Biochemist: Which surface of the target does the binder cover?

Structural biologist: A patch of dihydroneopterin aldolase from Aquirufa where a short helix meets neighbouring strands and loops. The structures we discuss, like every gain, loss or tie, are computed rather than measured.

Biochemist: The target sequence is MDLYHVAWKGLRMYAYHGYFPEERILGSWYELDIQIGLLTPSTLGDDLSQTVDYSQVYQICRQIMNEPVDLLETIVEKIGKQLTIQWPRIKTLEISLKKENPPLGLSKGDSCIIWTKTLE

The starting binder, with two main helices joined by a loop, is MSAEEINEEMDRLLRAFRRYKDRFILDDEPDLDDPEEREEYEEFERIYERLRELIALKIQRRLAQ

Predicted complex (target, then binder):
Amino acid sequence: MDLYHVAWKGLRMYAYHGYFPEERILGSWYELDIQIGLLTPSTLGDDLSQTVDYSQVYQICRQIMNEPVDLLETIVEKIGKQLTIQWPRIKTLEISLKKENPPLGLSKGDSCIIWTKTLE
Amino acid sequence: MSAEEINEEMDRLLRAFRRYKDRFILDDEPDLDDPEEREEYEEFERIYERLRELIALKIQRRLAQ
Repeated sequence: MDLYHVAWKGLRMYAYHGYFPEERILGSWYELDIQIGLLTPSTLGDDLSQTVDYSQVYQICRQIMNEPVDLLETIVEKIGKQLTIQWPRIKTLEISLKKENPPLGLSKGDSCIIWTKTLE
Repeated sequence: MSAEEINEEMDRLLRAFRRYKDRFILDDEPDLDDPEEREEYEEFERIYERLRELIALKIQRRLAQ
């Protein structure tokens, strides 16, 4: 049984997550990176139903990103849960969410959460 | 800056920010070869950066209490 890894990197979205109300007013740019390991048959046909549909992954991410929450951990956990429900053949997930230049002080830098899961 | 001065400047800048938001965040990339659009984009960038500075200052003061 073969395992395929597919990835989407640099999914840039503007959103309004944050613990502080002022963060939620201004918003920030976010970047999502998603890597999925799939359990597939030894021969994969030219068939979209046997792999993960990128357009559906993108819509799941957009829907979750459009609902402001306090913590980045909540976002990546929601995305991960929805992906595993949608595609039961997923064996591994890595989801990275980066919040660009959060307004936490005069220093610069991105805040990042990385969520990893291995399924039985 | 006092808390009142921060809030007043944030209010002014948020009104200006909303003028540009749909064009420079939600829409396509700006045409920086057009001098008028380039000038407006640079103003938007100054407004956005100033708002980030004021928000950071407000949060830092709240955390210091």

The first step mutates F to K at position 17, in helix 1, and D to R at position 28, in the loop. F17 rests on target L26; D28 has no steady partner. What's the predicted binding outcome?

Structural biologist: An improvement, making this the running best. K17 hydrogen-bonds to target Y14 and the L26 backbone, which phenylalanine's ring cannot do. R28 finds no partner, so lysine is the likelier cause, though it isn't isolated.

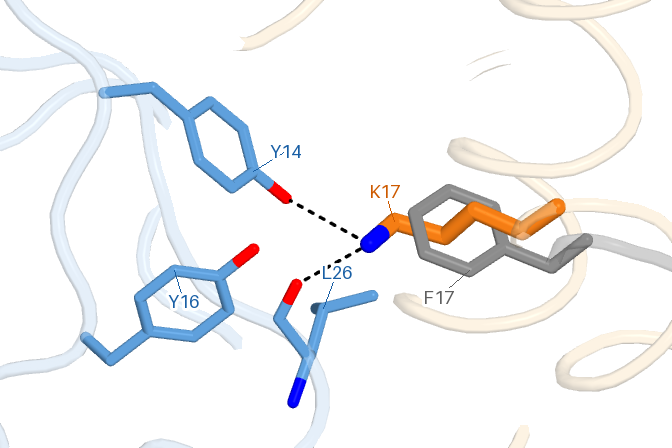
F to K at position 17 near target Y14, Y16 and L26, with the old side chain gray, the new orange and the target blue. The close-ups each come from a single predicted structure, whose polar contacts are dashed; some don't hold up in repeat predictions, and the text doesn't count them.

Biochemist: Next, K to N at position 21, E to D at 45 and R to Q at 52. Only R52, in helix 2, holds the target, touching L26, N101 and P103 and bonding to the G105 and L106 backbone. What happens to the modelled complex's strength?

Structural biologist: It rises, and all three are kept. Q52 bonds to target N101's backbone, and binder D27 now meets target Y58. With so many arginine contacts gone, the gain is hard to explain.

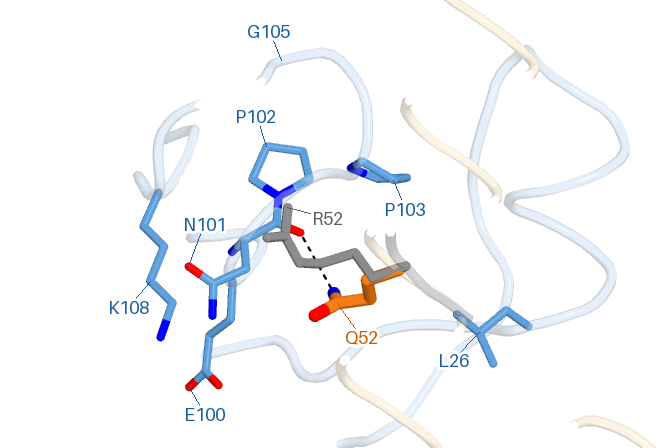
R to Q at position 52, with target L26, N101, P103 and G105.

Biochemist: Take K to R at position 17, I to F at 25 and D to Y at 27. K17 touches target L26. In the loop, I25 touches target Y14, while D27 hydrogen-bonds to target Y58 and pairs with its R62. Is predicted binding unchanged?

Structural biologist: No, it falls sharply, with no reliable pose. Losing the salt bridge may contribute.

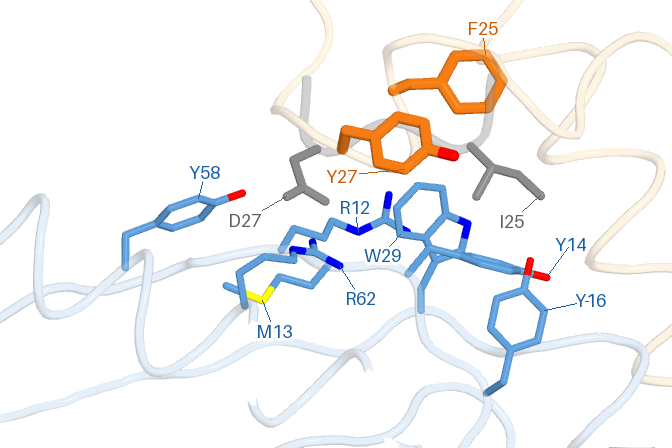
D to Y at position 27 and I to F at 25, with target Y14, Y58 and R62.

Biochemist: Y48, in helix 2, lies against target Y14 and L26 and bonds to the G27 backbone. What affinity change is expected from Y to L at position 48?

Structural biologist: An increase, so it stays. Leucine touches only target L26, while binder E49 gains a salt bridge to target K108 and I59 reaches target P103. The smaller side chain may let the helix settle better.

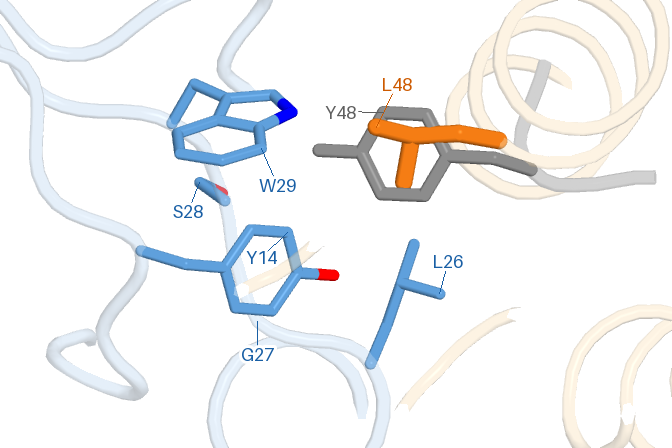
Y to L at position 48, with target Y14, L26 and G27.

Biochemist: Now F to Y at position 24 and K to E at 58. F24, ending helix 1, grazes target W29; K58, in helix 2, leans on target E22. Is that a predicted improvement?

Structural biologist: No, a large regression, without a trustworthy pose. Glutamate would face another acid, so repulsion is plausible, though tyrosine could share the blame.

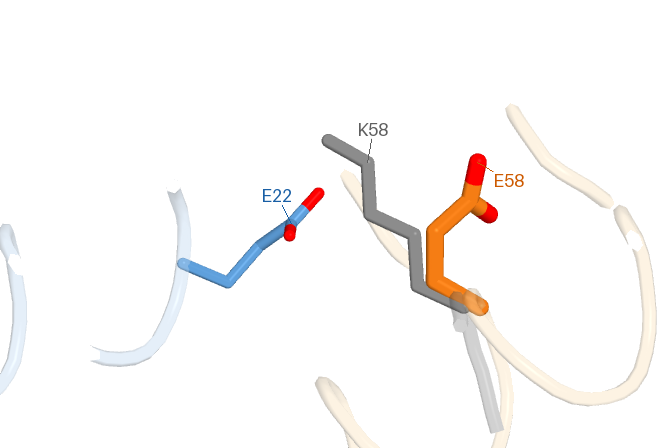
K to E at position 58, laid onto the earlier pose beside target E22.

Biochemist: Is F to V at position 24, replacing that grazing ring, bad news for predicted binding?

Structural biologist: Yes, it suffers. Valine has no steady target contact, and binder D27 loses its hydrogen bond to target Y58. Perhaps phenylalanine helps position the loop.

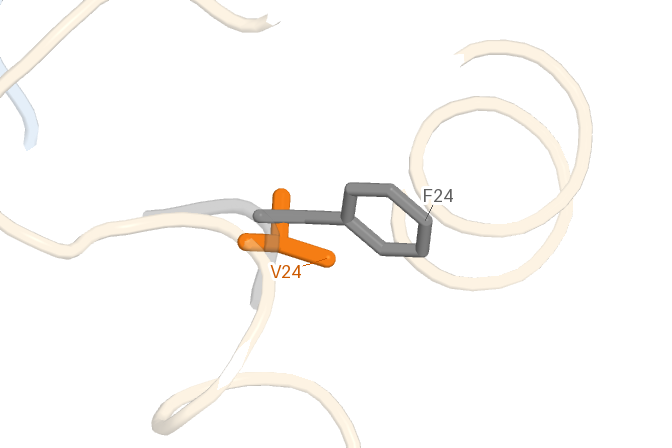
F to V at position 24, with no target residue close enough to draw.

Biochemist: What's the computed outcome of I to T at position 25 with I to L at 55? I25 touches target Y14; I55, in helix 2, touches target E22 and L26.

Structural biologist: An improvement, and the new running best. T25 keeps the Y14 contact, L55 sits on target E22 and P103, and K17 regains its backbone bond to target L26. Leucine may fit the proline better, but neither mutation is isolated.

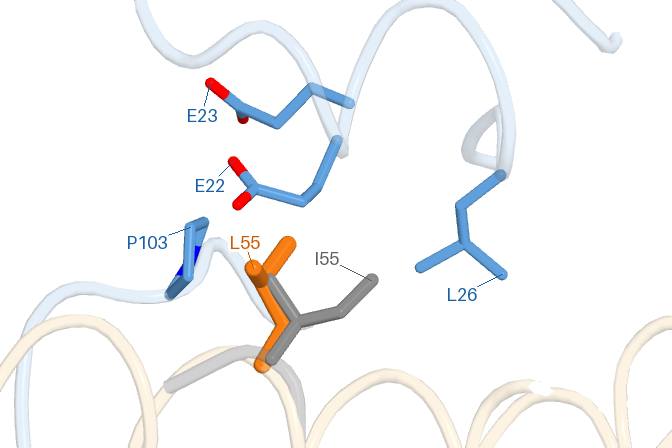
I to L at position 55, with target E22, L26 and P103.

Biochemist: Consider F to Y at position 24 and D to S at 27. F24 brushes target W29; D27 holds target Y58 and R62. What does that do to predicted strength?

Structural biologist: Weakens it greatly. Y24 packs against W29, but serine scarcely reaches either of aspartate's partners. Being short and uncharged, it probably cannot replace the salt bridge.

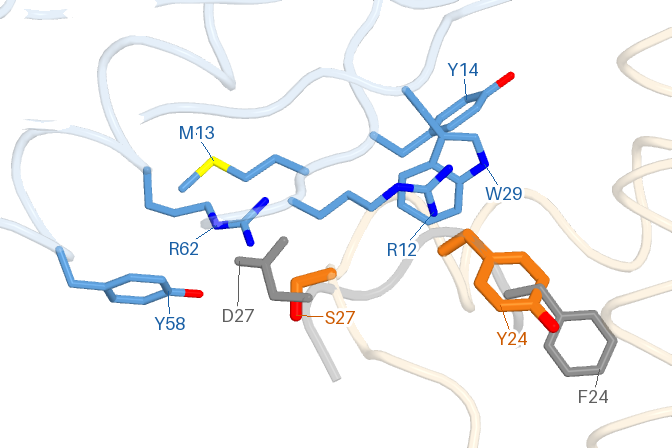
D to S at position 27 and F to Y at 24, with target W29, Y58 and R62.

Biochemist: Then I to V at position 6 and D to E at 22, in helix 1, with R to A at 38, in helix 2. None steadily touches the target. Is modelled binding unchanged?

Structural biologist: No, it drops steeply. The replacements make no steady contact either. K17 stops packing on target L26, but the contacts don't explain so large a loss.

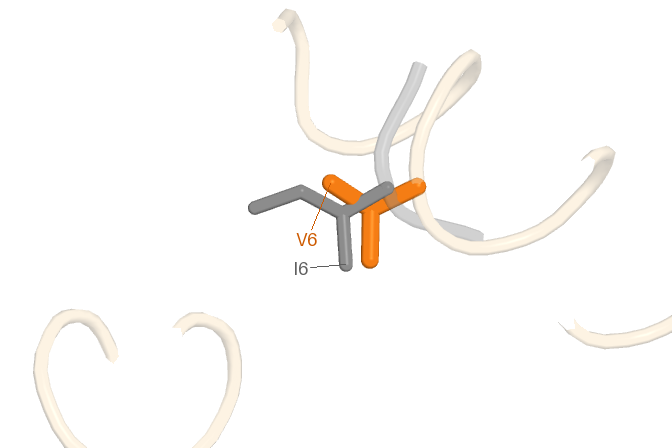
I to V at position 6, with no target residue within drawing range.

Biochemist: K17 bonds to target Y14 and the L26 backbone, and packs on L26. What affinity change is expected from K to H at position 17?

Structural biologist: A large decrease. Histidine keeps the Y14 bond but loses L26, suggesting that lysine's flexible reach and amine tip serve both partners.

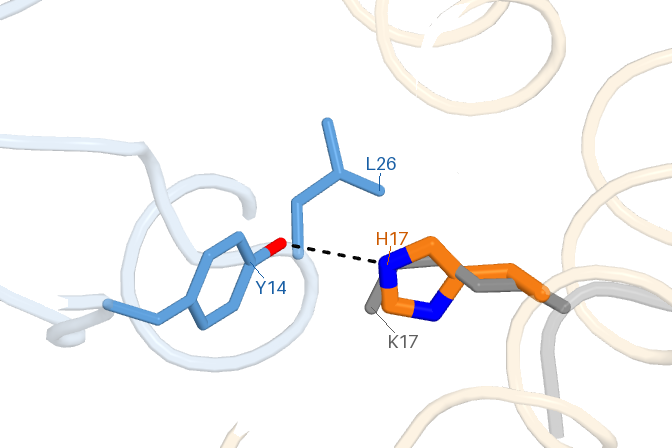
K to H at position 17, with target Y14 and L26.

Biochemist: Do N to D at position 7 and E to A at 8, helix 1 sites without steady target contacts, improve predicted binding?

Structural biologist: No, it is about the same, presumably because both remain outside the interface. The running best stands.

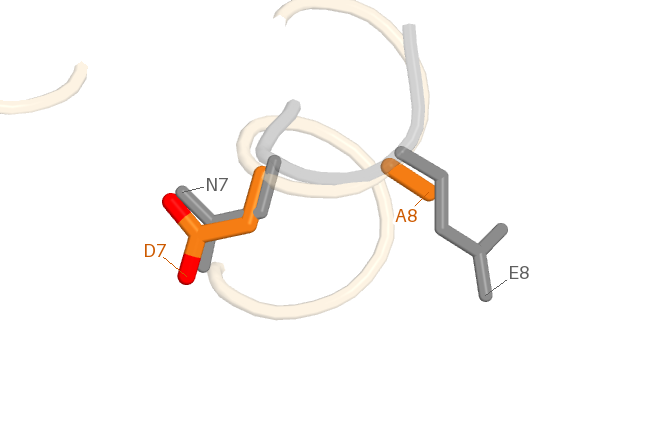
N to D at position 7 and E to A at 8, with no target residue near enough to show.

Biochemist: Next, D to W at position 27, Q to K at 52 and K to H at 58. The originals bond to target Y58 and R62, N101, and E22, respectively. Bad news for computed binding?

Structural biologist: Yes, very. The pose changes: W27 lands on target Y14 and W29, H58 on target P21, and K52 holds nothing steadily. Removing several polar anchors probably lets the binder shift.

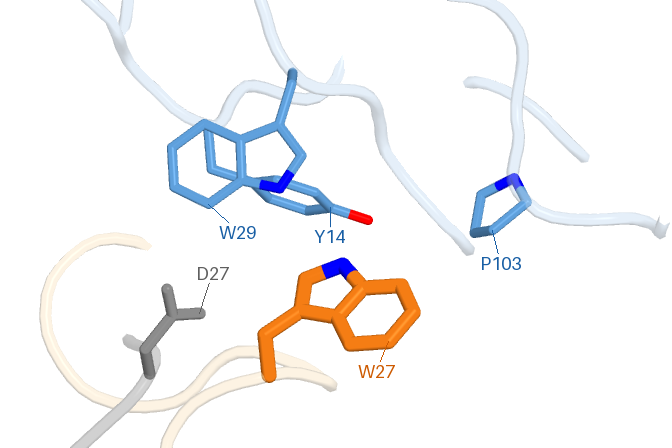
D to W at position 27, with the old binder laid onto the new pose by target Y14, W29 and P103.

Biochemist: L51, in helix 2, packs against target L26. What's the predicted outcome of L to A at position 51?

Structural biologist: A reduction. Alanine still touches L26, but K17 and T25 lose target Y14, and D27 its bond to target Y58. Leucine's bulk likely keeps the binder seated.

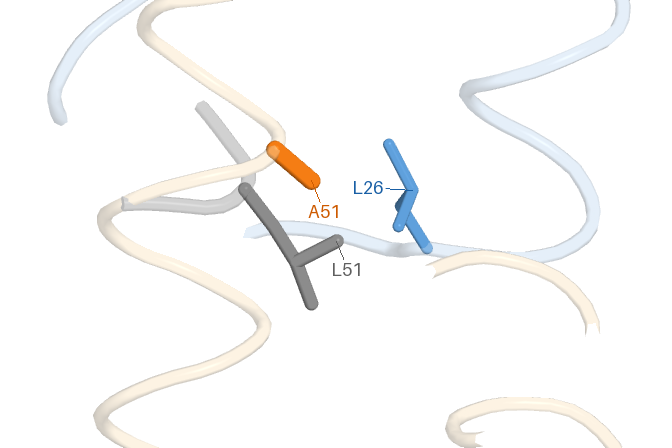
L to A at position 51, beside target L26.

Biochemist: Take D to M at position 27, L to K at 51 and L to H at 55. D27 holds target Y58 and R62; the leucines cover target L26, E22 and P103. What happens to modelled strength?

Structural biologist: It collapses, and no convincing pose emerges. Plausibly, polar groups suit the greasy patch poorly, and methionine cannot pair with arginine.

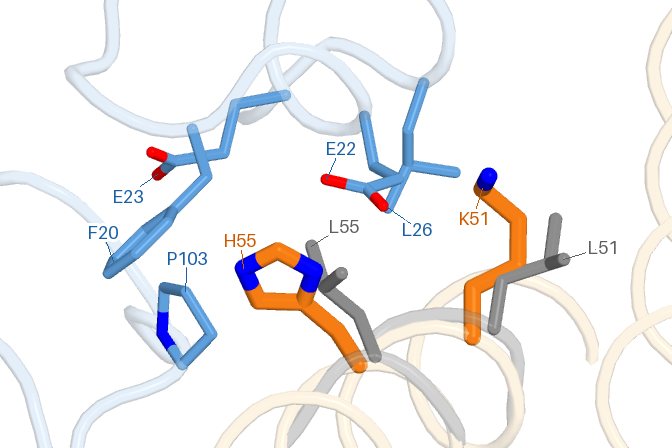
L to H at position 55 and L to K at 51, laid onto the earlier pose by target E22, L26 and P103.

Biochemist: Do K to A at position 17 and L to R at 55 leave predicted binding unchanged? K17 engages target Y14 and L26; L55, target E22 and P103.

Structural biologist: No, it plunges, leaving the pose uncertain. Alanine's side chain cannot hydrogen-bond, and arginine may crowd the proline; either could be responsible.

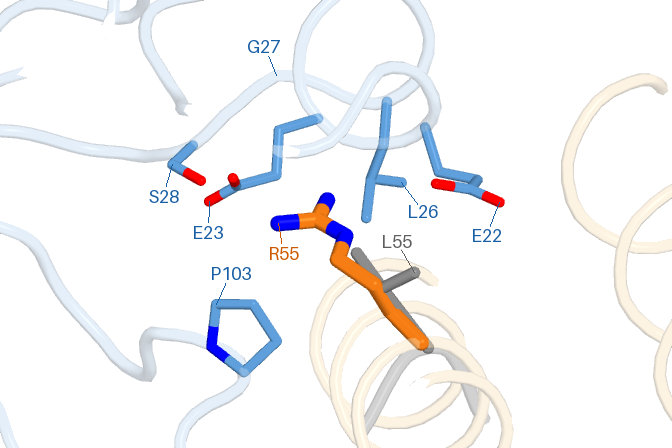
L to R at position 55, laid onto the earlier pose by target E22, L26 and P103.

Biochemist: What affinity change is expected from K to F at position 58 and I to V at 59? K58 pairs with target E22; I59 covers target F20 and P103.

Structural biologist: A large decrease, with no dependable pose. Presumably the lost charge, the reduced hydrophobic cover, or both matter.

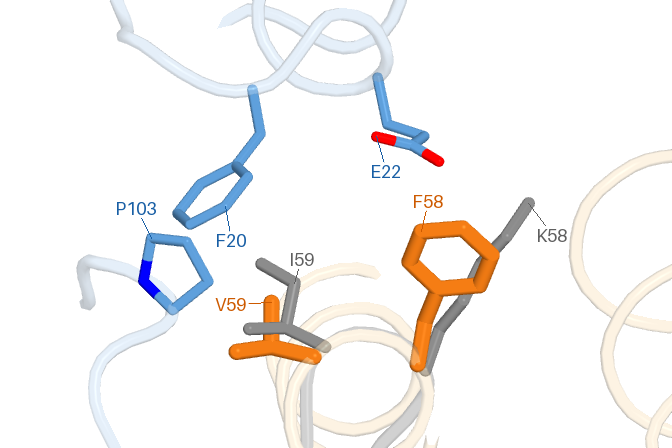
I to V at position 59 and K to F at 58, laid onto the earlier pose by target F20, E22 and P103.

Biochemist: Is K to M at position 17 with E to K at 49 a predicted improvement? K17 bonds to target Y14 and L26; E49 pairs with target K108.

Structural biologist: No, a large regression. Methionine keeps the L26 packing without the hydrogen bonds, and K49 merely skims target N101. Both lost polar links may count.

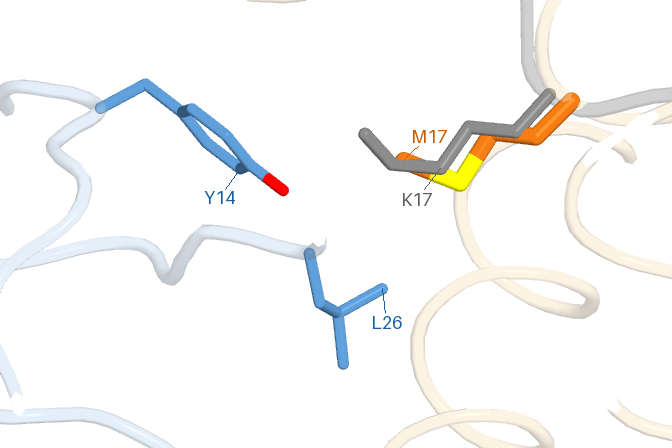
K to M at position 17, with target Y14 and L26.

Biochemist: Which design comes out best overall?

Structural biologist: The one from step seven, with a confidently modelled interface and far better predicted binding than the start: MSAEEINEEMDRLLRAKRRYNDRFTLDREPDLDDPEEREEYEEFDRILERLQELLALKIQRRLAQ

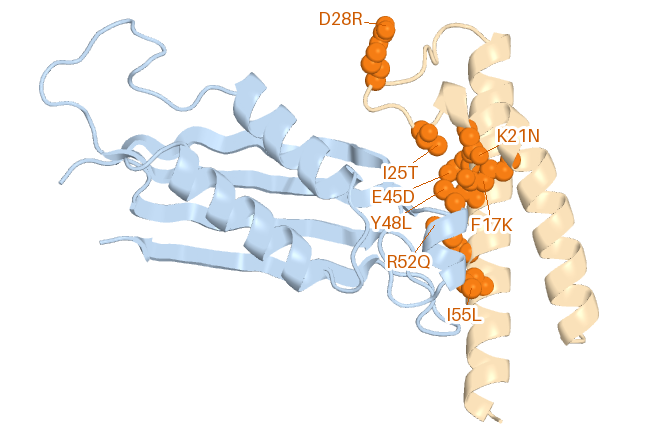
The final complex, target pale blue and binder pale orange, with side chains that differ from the start as orange spheres.

Biochemist: So what does this target want?

Structural biologist: The predictions favor aliphatic side chains over target L26, P103 and F20: leucines at binder positions 48, 51 and 55, and isoleucine at 59. Around them, they favor lysine at 17 for target Y14 and L26, aspartate at 27 for target Y58 and R62, glutamate at 49 for target K108, and bases at 58 and 62 facing target E22. Threonine at 25 meets target Y14, and glutamine at 52 bonds to target N101.

The clearest things to avoid are histidine at 17, valine at 24 and alanine at 51, each tested alone. Combined mutations also warn against removing the salt bridges or making the leucine patch polar, and even sites away from the interface are not always safe to change.